Researcher: The target is a ParB-like nuclease from Paraburkholderia.

Target sequence: MKPAMLWLPLILLRPTQITVGLIYVAVKIDIMRRMEDGARKRFMEKHAIKCARAADGSLHIVDHHHWARAWHDCGIEKVPVEIVAHLPTDCSNGIRAALAERSWLHPYDEFGRRRDASELPVTVGLMRDDPYQSLAALTRRAGAYRKAHATCSSFIWTDFIRGAVQLEGSDTVAFTSALLASIKAARSDAARALPGFIGNRDQ

Starting minibinder: SSSGFSSAALKALIVITDFVADYPSLFNKKLSIEDRKKLVKIVIDEYMKAQKGRIKLSDEELKAIAELVRKALNSN

The predicted pose of the binder on its target:
Amino acid sequence: MKPAMLWLPLILLRPTQITVGLIYVAVKIDIMRRMEDGARKRFMEKHAIKCARAADGSLHIVDHHHWARAWHDCGIEKVPVEIVAHLPTDCSNGIRAALAERSWLHPYDEFGRRRDASELPVTVGLMRDDPYQSLAALTRRAGAYRKAHATCSSFIWTDFIRGAVQLEGSDTVAFTSALLASIKAARSDAARALPGFIGNRDQ
Amino acid sequence: SSSGFSSAALKALIVITDFVADYPSLFNKKLSIEDRKKLVKIVIDEYMKAQKGRIKLSDEELKAIAELVRKALNSN
Repeated sequence: MKPAMLWLPLILLRPTQITVGLIYVAVKIDIMRRMEDGARKRFMEKHAIKCARAADGSLHIVDHHHWARAWHDCGIEKVPVEIVAHLPTDCSNGIRAALAERSWLHPYDEFGRRRDASELPVTVGLMRDDPYQSLAALTRRAGAYRKAHATCSSFIWTDFIRGAVQLEGSDTVAFTSALLASIKAARSDAARALPGFIGNRDQ
Repeated sequence: SSSGFSSAALKALIVITDFVADYPSLFNKKLSIEDRKKLVKIVIDEYMKAQKGRIKLSDEELKAIAELVRKALNSN
């Protein structure tokens, strides 16, 4: 017998990063829109939003920010949540310190600059767009690098791609050209020290 | 969503990423530039035809995607 999935109002879930990749979010929205209702619920539960619960009862997202934003933009009010940690502190600075200690705090803006943690958005709908997160996610989907077990690996790849690839606009052609450049950069020797690096090896 | 991309453009991104994932040898420098261009065209055309039933792209969308990928790969 499986325990019942915890379904909570999405508005209660607090992001631990400033940005998401809105193009990648749009891909996830498209996936949701093509699902039958029965398949939708089971699919969502497989991607339950992982949260840390603080002593004041607040819920802080530690995984699946892109799904959380996608469900927000789909108009979904309640989402499946898995509590994966309990933080022993109840004040804002103590909660942020506990998240940072676990590598769950990523207060970087859409230009990759570190910001004060007080600038974290209070709700998923307020997250800002960093298109390099979309490039990194799609580059991984293209098989150019493997998902690593290390926390923050996606941000490491995002920062690498930001430095290696210039995005010259916001239209489909500009993004696709940047994506192909990103795939090439991710396989190049410049990326060899990054977690999950595969390279350009044959076979 | 608020990305500004149409549903067709988002499907194209999915098809492009799945194509590259299936054919990583296109980034192998063993082939001449001319042979790589020919192989890319053949593989994209056949892969896009096979994906049509799963991703519901029109023939015009498939053709546009194939041309975009050819241009990007040939520029390098």

All structures and outcomes here are computed predictions, not measurements.

What does the binder mutation D18E do?

Modeller: It is predicted to bind worse than the start. It lengthens an acidic side chain in helix 1, but neither design has a reliable placement on the target, so contacts cannot say why.

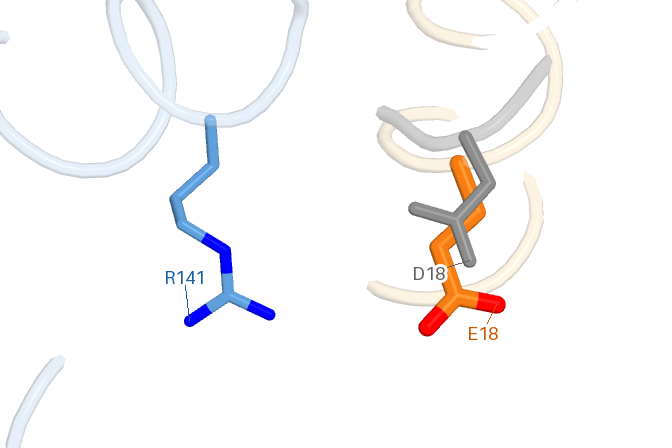
D18E is shown with target R141, with the old side chain gray, the new one orange and the target's residues blue. Dashes in these pictures mark polar contacts in a single prediction; only those that persist from model to model count as bonds in the text.

Researcher: What about I16A, in the same helix?

Modeller: The predicted effect is negative. Alanine removes most of a branched hydrophobic side chain, though with the binding mode uncertain before and after, I cannot point to a lost contact.

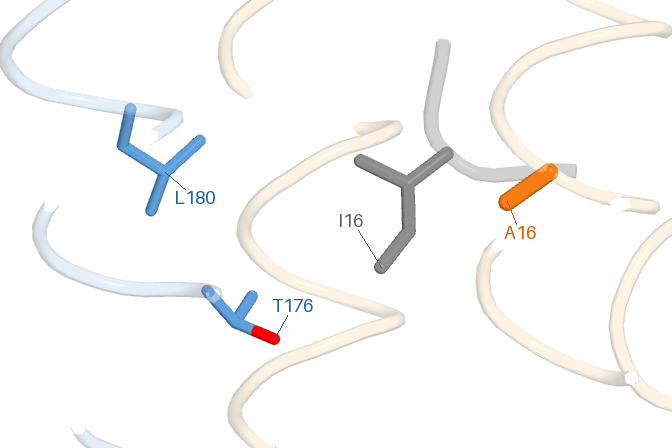
I16A is shown with target T176 and L180.

Researcher: And L68M, in helix 3?

Modeller: That ranks worse than the start. Methionine is also hydrophobic, but longer and more flexible than leucine. There is no dependable interface to explain the result.

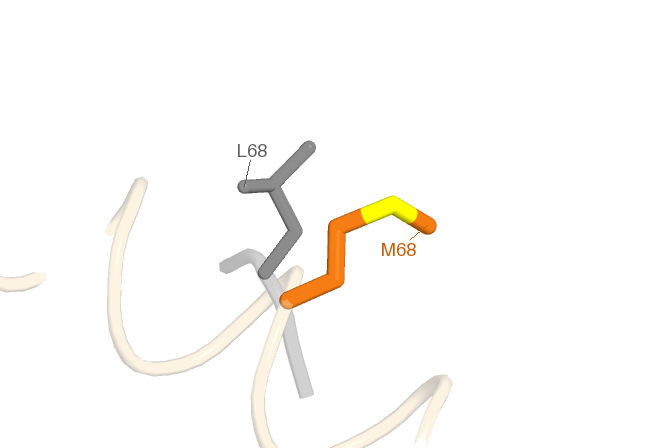
L68M is shown with the old binder laid onto the new pose.

Researcher: How does S1D fare?

Modeller: It is expected to reduce affinity. It adds a negative charge to the binder's N-terminal loop, and how the binder docks remains unresolved.

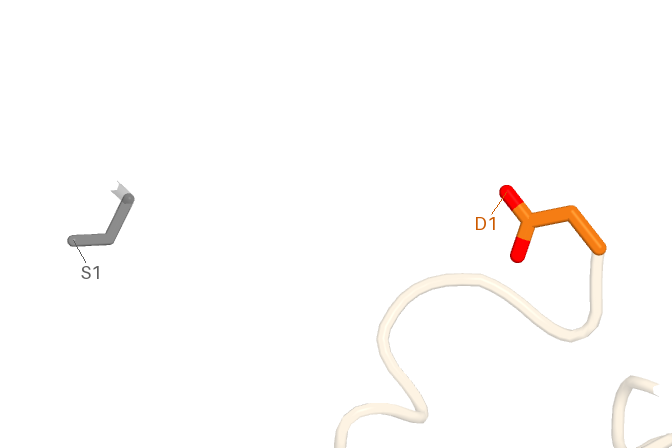
S1D is shown with the old binder superimposed on the new pose.

Researcher: What if two loop mutations, S2G and F27L, come together?

Modeller: The variant ranks worse, so the start remains the current lead. Glycine frees the backbone and leucine replaces an aromatic ring, but no trustworthy contacts tell us whether either matters.

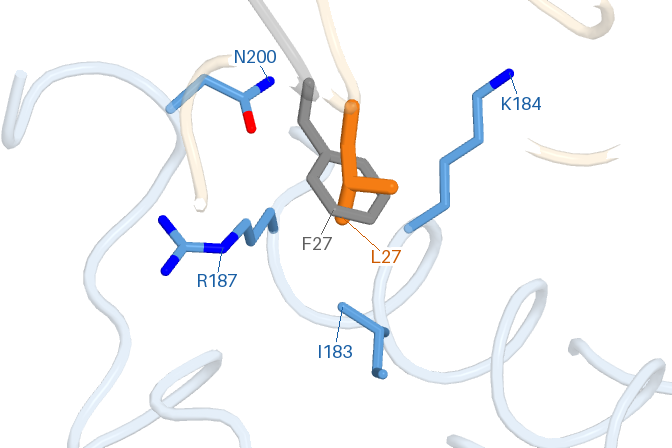
F27L is shown with target I183, K184, R187 and N200.

Researcher: And L13M with D18N, both in helix 1?

Modeller: This pair is predicted to bind worse. One mutation makes a hydrophobic side chain more flexible and the other removes a charge. The placement is still uncertain, leaving the cause open.

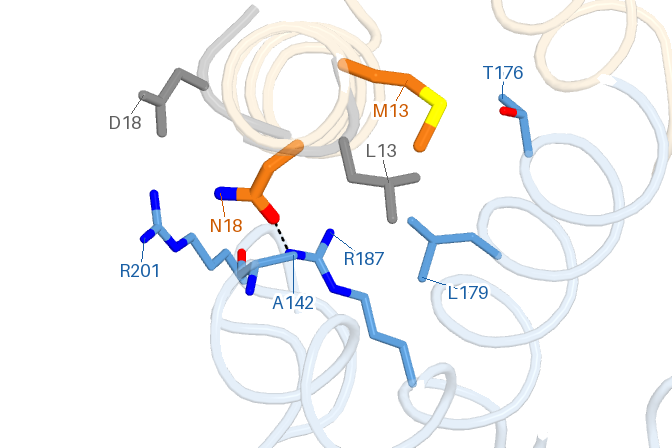
L13M and D18N are shown with target A142, T176, L179, R187 and R201, the old binder laid onto the new pose.

Researcher: What does reversing a helix 1 charge with D22K do?

Modeller: It ranks better and becomes the current lead. The binder now has a credible placement, yet K22 makes no consistent contact with the target. A change in overall charge or within the binder may help, but that is an inference.

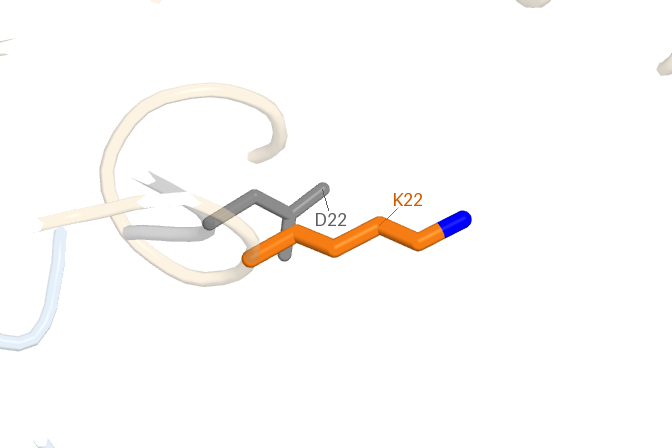
D22K is shown in close-up.

Researcher: On that background, what about F5Y with A9D?

Modeller: Together they are expected to reduce affinity. In the current lead, loop residue F5 rests against target I23, D171, T172 and F175, and A9 in helix 1 meets target T172. The variant loses its defined placement. A hydroxyl or a carboxylate may be costly to bury there, though their effects cannot be separated.

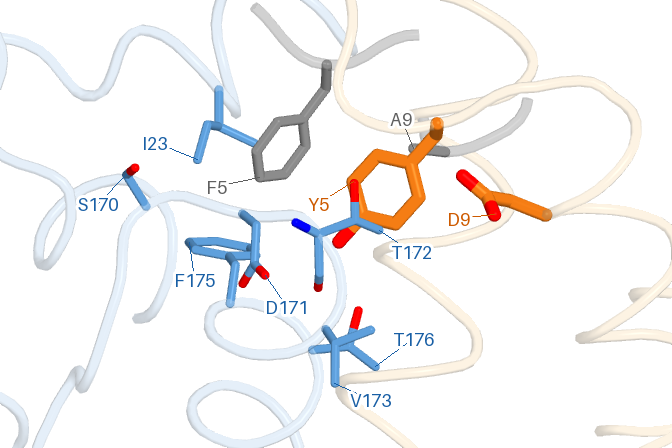
F5Y and A9D are laid onto the earlier pose, with target residues including I23, D171, T172 and F175.

Researcher: And F5I with L13N?

Modeller: That ranks far worse, with no clear binding mode left. Isoleucine replaces the ring in the F5 patch, while polar asparagine replaces a leucine lying against target F175. Both original residues touch F175, so losing hydrophobic cover there is a plausible cause, through either mutation or both.

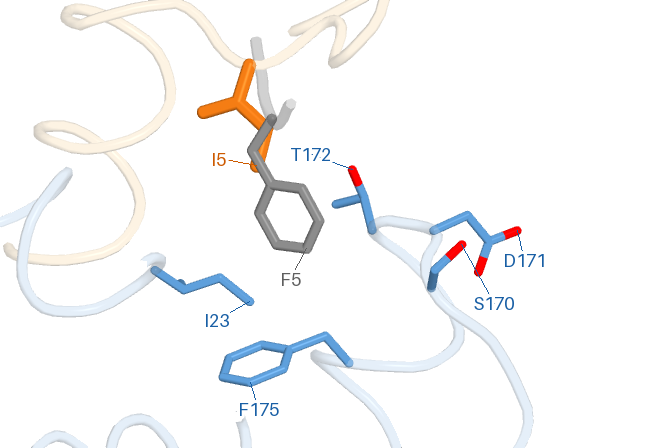
F5I is laid onto the earlier pose, with target I23, S170, D171, T172 and F175.

Researcher: How about S1M together with L68M?

Modeller: The predicted effect is positive, and both join D22K in the current lead. Binder S1 only grazes target D73, and L68 sits against target T172 and T176. Neither methionine keeps a stable target contact, so the contacts do not explain the gain. L68M alone ranks worse in the starting design, but the background now differs, so S1M cannot simply take the credit.

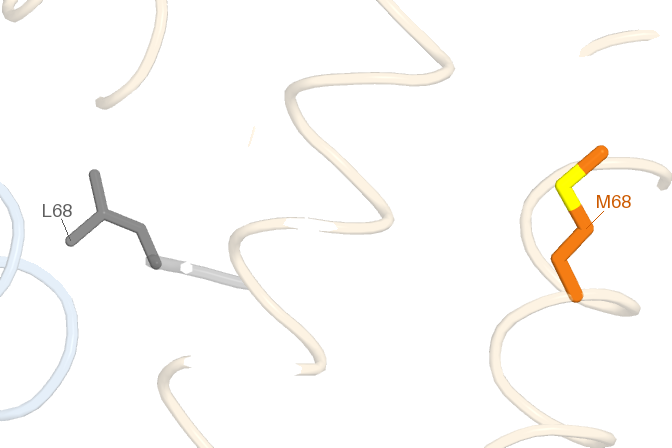
L68M is shown with the previous binder overlaid on the new pose.

Researcher: What happens with T17Y, in helix 1?

Modeller: It is predicted to bind far worse. Binder T17 nestles against target L138, R141 and A142, and with tyrosine the docking becomes uncertain. The large ring probably does not fit the space that threonine occupies.

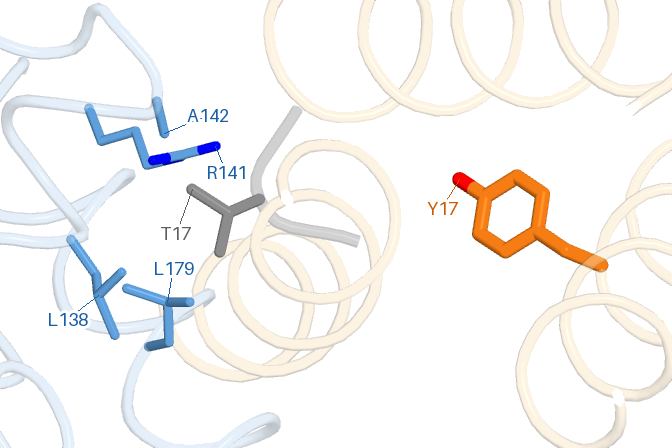
T17Y is laid onto the earlier pose, with target L138, R141, A142 and L179.

Researcher: And T17S?

Modeller: Serine ranks worse than the current lead too, and again the placement is unreliable. It keeps the hydroxyl but lacks threonine's methyl group, which likely helps fill the site at target L138, R141 and A142. The two variants suggest a close fit, with tyrosine too large and serine too small.

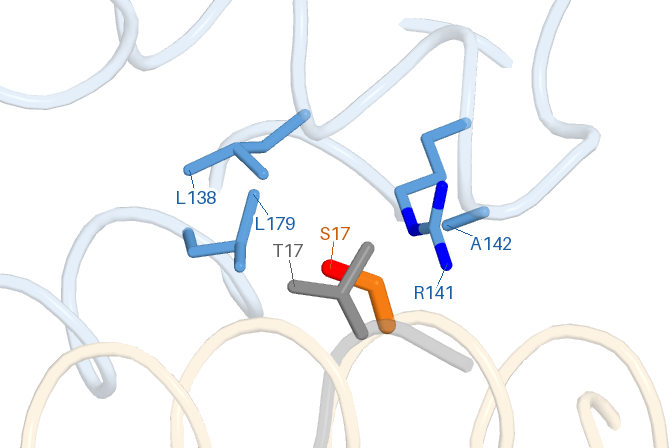
T17S is shown with target L138, R141, A142 and L179.

Researcher: What does K11L do, earlier in that helix?

Modeller: It is expected to enhance affinity greatly, and it is carried into the current lead. Binder K11 only brushes target R34, whereas leucine lies against it. The binder also shifts: its S7 gains a hydrogen bond to target R34, its L10 reaches target V27, and its I14 meets target R141. Leucine probably removes repulsion between two positive charges while offering a nonpolar surface to the arginine's carbon chain, letting the helix settle more closely.

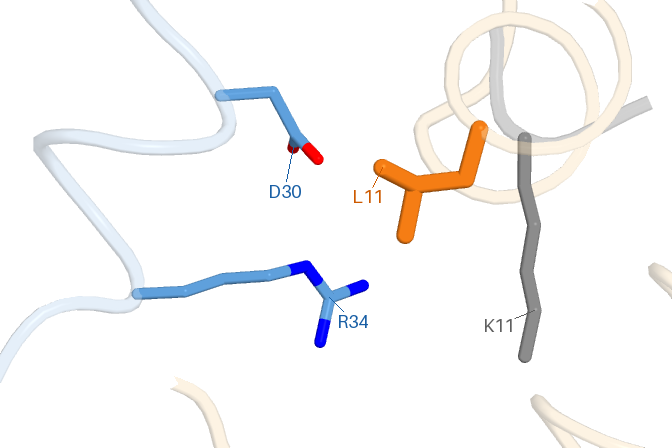
K11L is shown with target D30 and R34.

Researcher: And L10I, right beside it?

Modeller: The predicted effect is strongly negative. Isoleucine keeps leucine's contacts with target A26 and V27 and adds D30. However, binder S7 loses its hydrogen bonds to target D30 and R34, and binder I14 loses target R141. Branching nearer the backbone may nudge the helix out of position, so an added local contact comes with losses elsewhere.

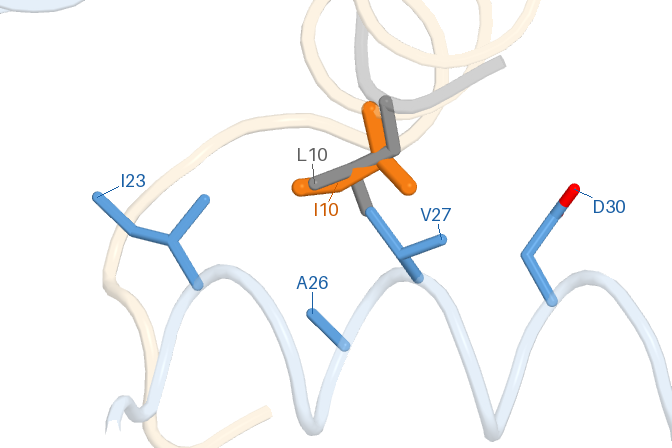
L10I is shown with target I23, A26, V27 and D30.

Researcher: What about S7E in helix 1 with E61R in helix 3?

Modeller: That variant is predicted to bind far worse. In the current lead, S7 hydrogen-bonds to target D30 and R34, and E61 forms a salt bridge with the same arginine. The variant has no settled placement. Glutamate near D30 and arginine near R34 would each bring like charges together, so either could be responsible.

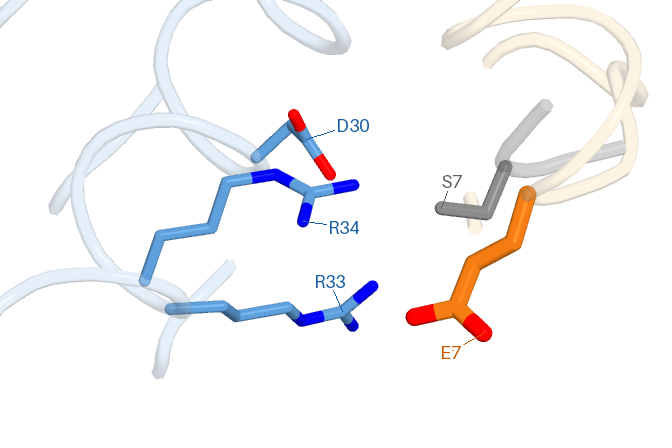
S7E is shown with target D30, R33 and R34.

Researcher: How does I44Y, in helix 2, compare?

Modeller: It ranks far worse, although neither side chain consistently touches the target. Binder loop residue R54 loses its packing against target M35 and A39, and also leaves the like charge of target K46. Tyrosine may disturb the binder's own packing and displace that loop, outweighing any relief from repulsion.

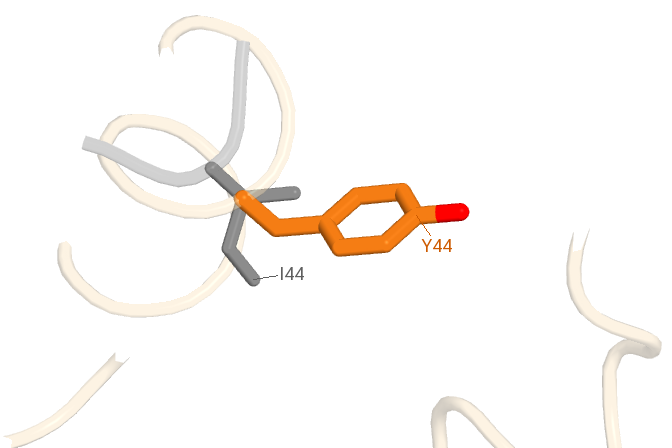
I44Y is shown in close-up.

Researcher: And L13Q with I55Y?

Modeller: They are expected to reduce affinity sharply. Binder L13 contacts target L138 and F175, and loop residue I55 leans on target R34. With both changed, the binder cannot be placed reliably. Glutamine may be too polar for that hydrophobic patch, as asparagine may be, or tyrosine too bulky beside R34. Neither is isolated here.

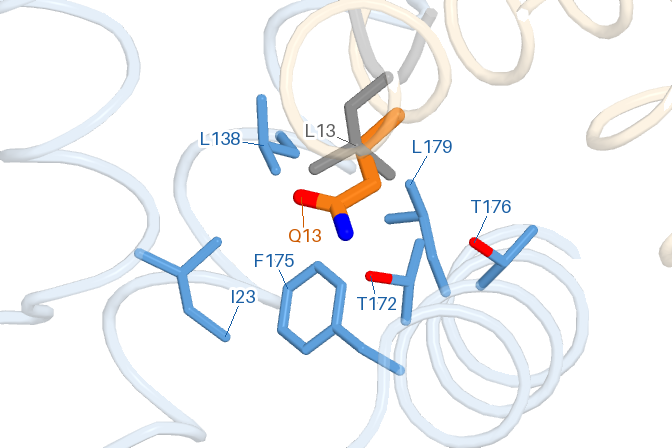
L13Q is shown with target I23, L138, T172, F175, T176 and L179.

Researcher: Which design is best overall?

Modeller: The one carrying S1M, K11L, D22K and L68M. It is predicted to bind far better than the start, and its interface is modelled with confidence.

Final sequence: MSSGFSSAALLALIVITDFVAKYPSLFNKKLSIEDRKKLVKIVIDEYMKAQKGRIKLSDEELKAIAEMVRKALNSN

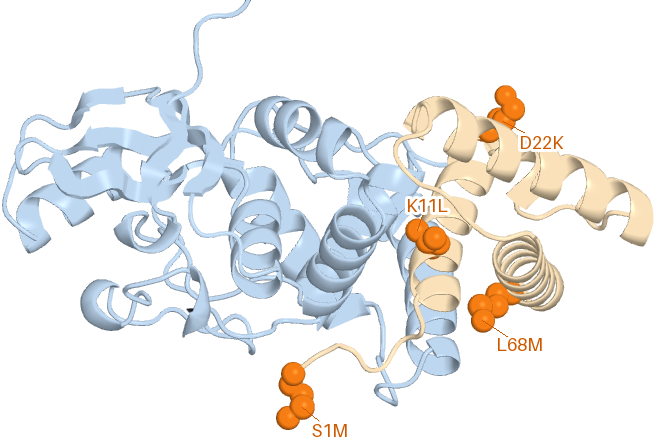
The final complex is shown with the target pale blue, the binder pale orange and the side chains that differ from the start as orange spheres.

Researcher: So what does this target want from a binder?

Modeller: The predictions favor a largely hydrophobic face along binder helix 1 and the loop before it. Aromatic F5 and aliphatic L13 share target F175, L10 covers target A26 and V27, I14 spans target V27 and R141, and V20 meets target A142 and I183. Shape matters as well: leucine is preferred to isoleucine at 10, and threonine to serine or tyrosine at 17. In the final model, target R141 takes a hydrogen bond from binder T17 and a salt bridge from D18, while binder A21 makes a backbone hydrogen bond with target A142.

Target R34 is another focal point. Around it, the predictions favor leucine over lysine at binder position 11, alongside small polar S7, acidic E61, and nonpolar I55 and L57. Nearby, binder K56 pairs with target E36, and R54 lies across target M35, A39 and F43. Elsewhere, binder F27 covers target L180, I183 and K184, and N76 hydrogen-bonds to that lysine. Many of these roles rest on modelled contacts or paired mutations alone.

The predictions argue against positive charge facing target R34, and against changing the fit at binder positions 10 and 17. More tentatively, they disfavor an acid near target D30 and polar side chains on the patch around target F175. They also disfavor an aromatic ring at binder position 44, which seems to support the interface without touching the target.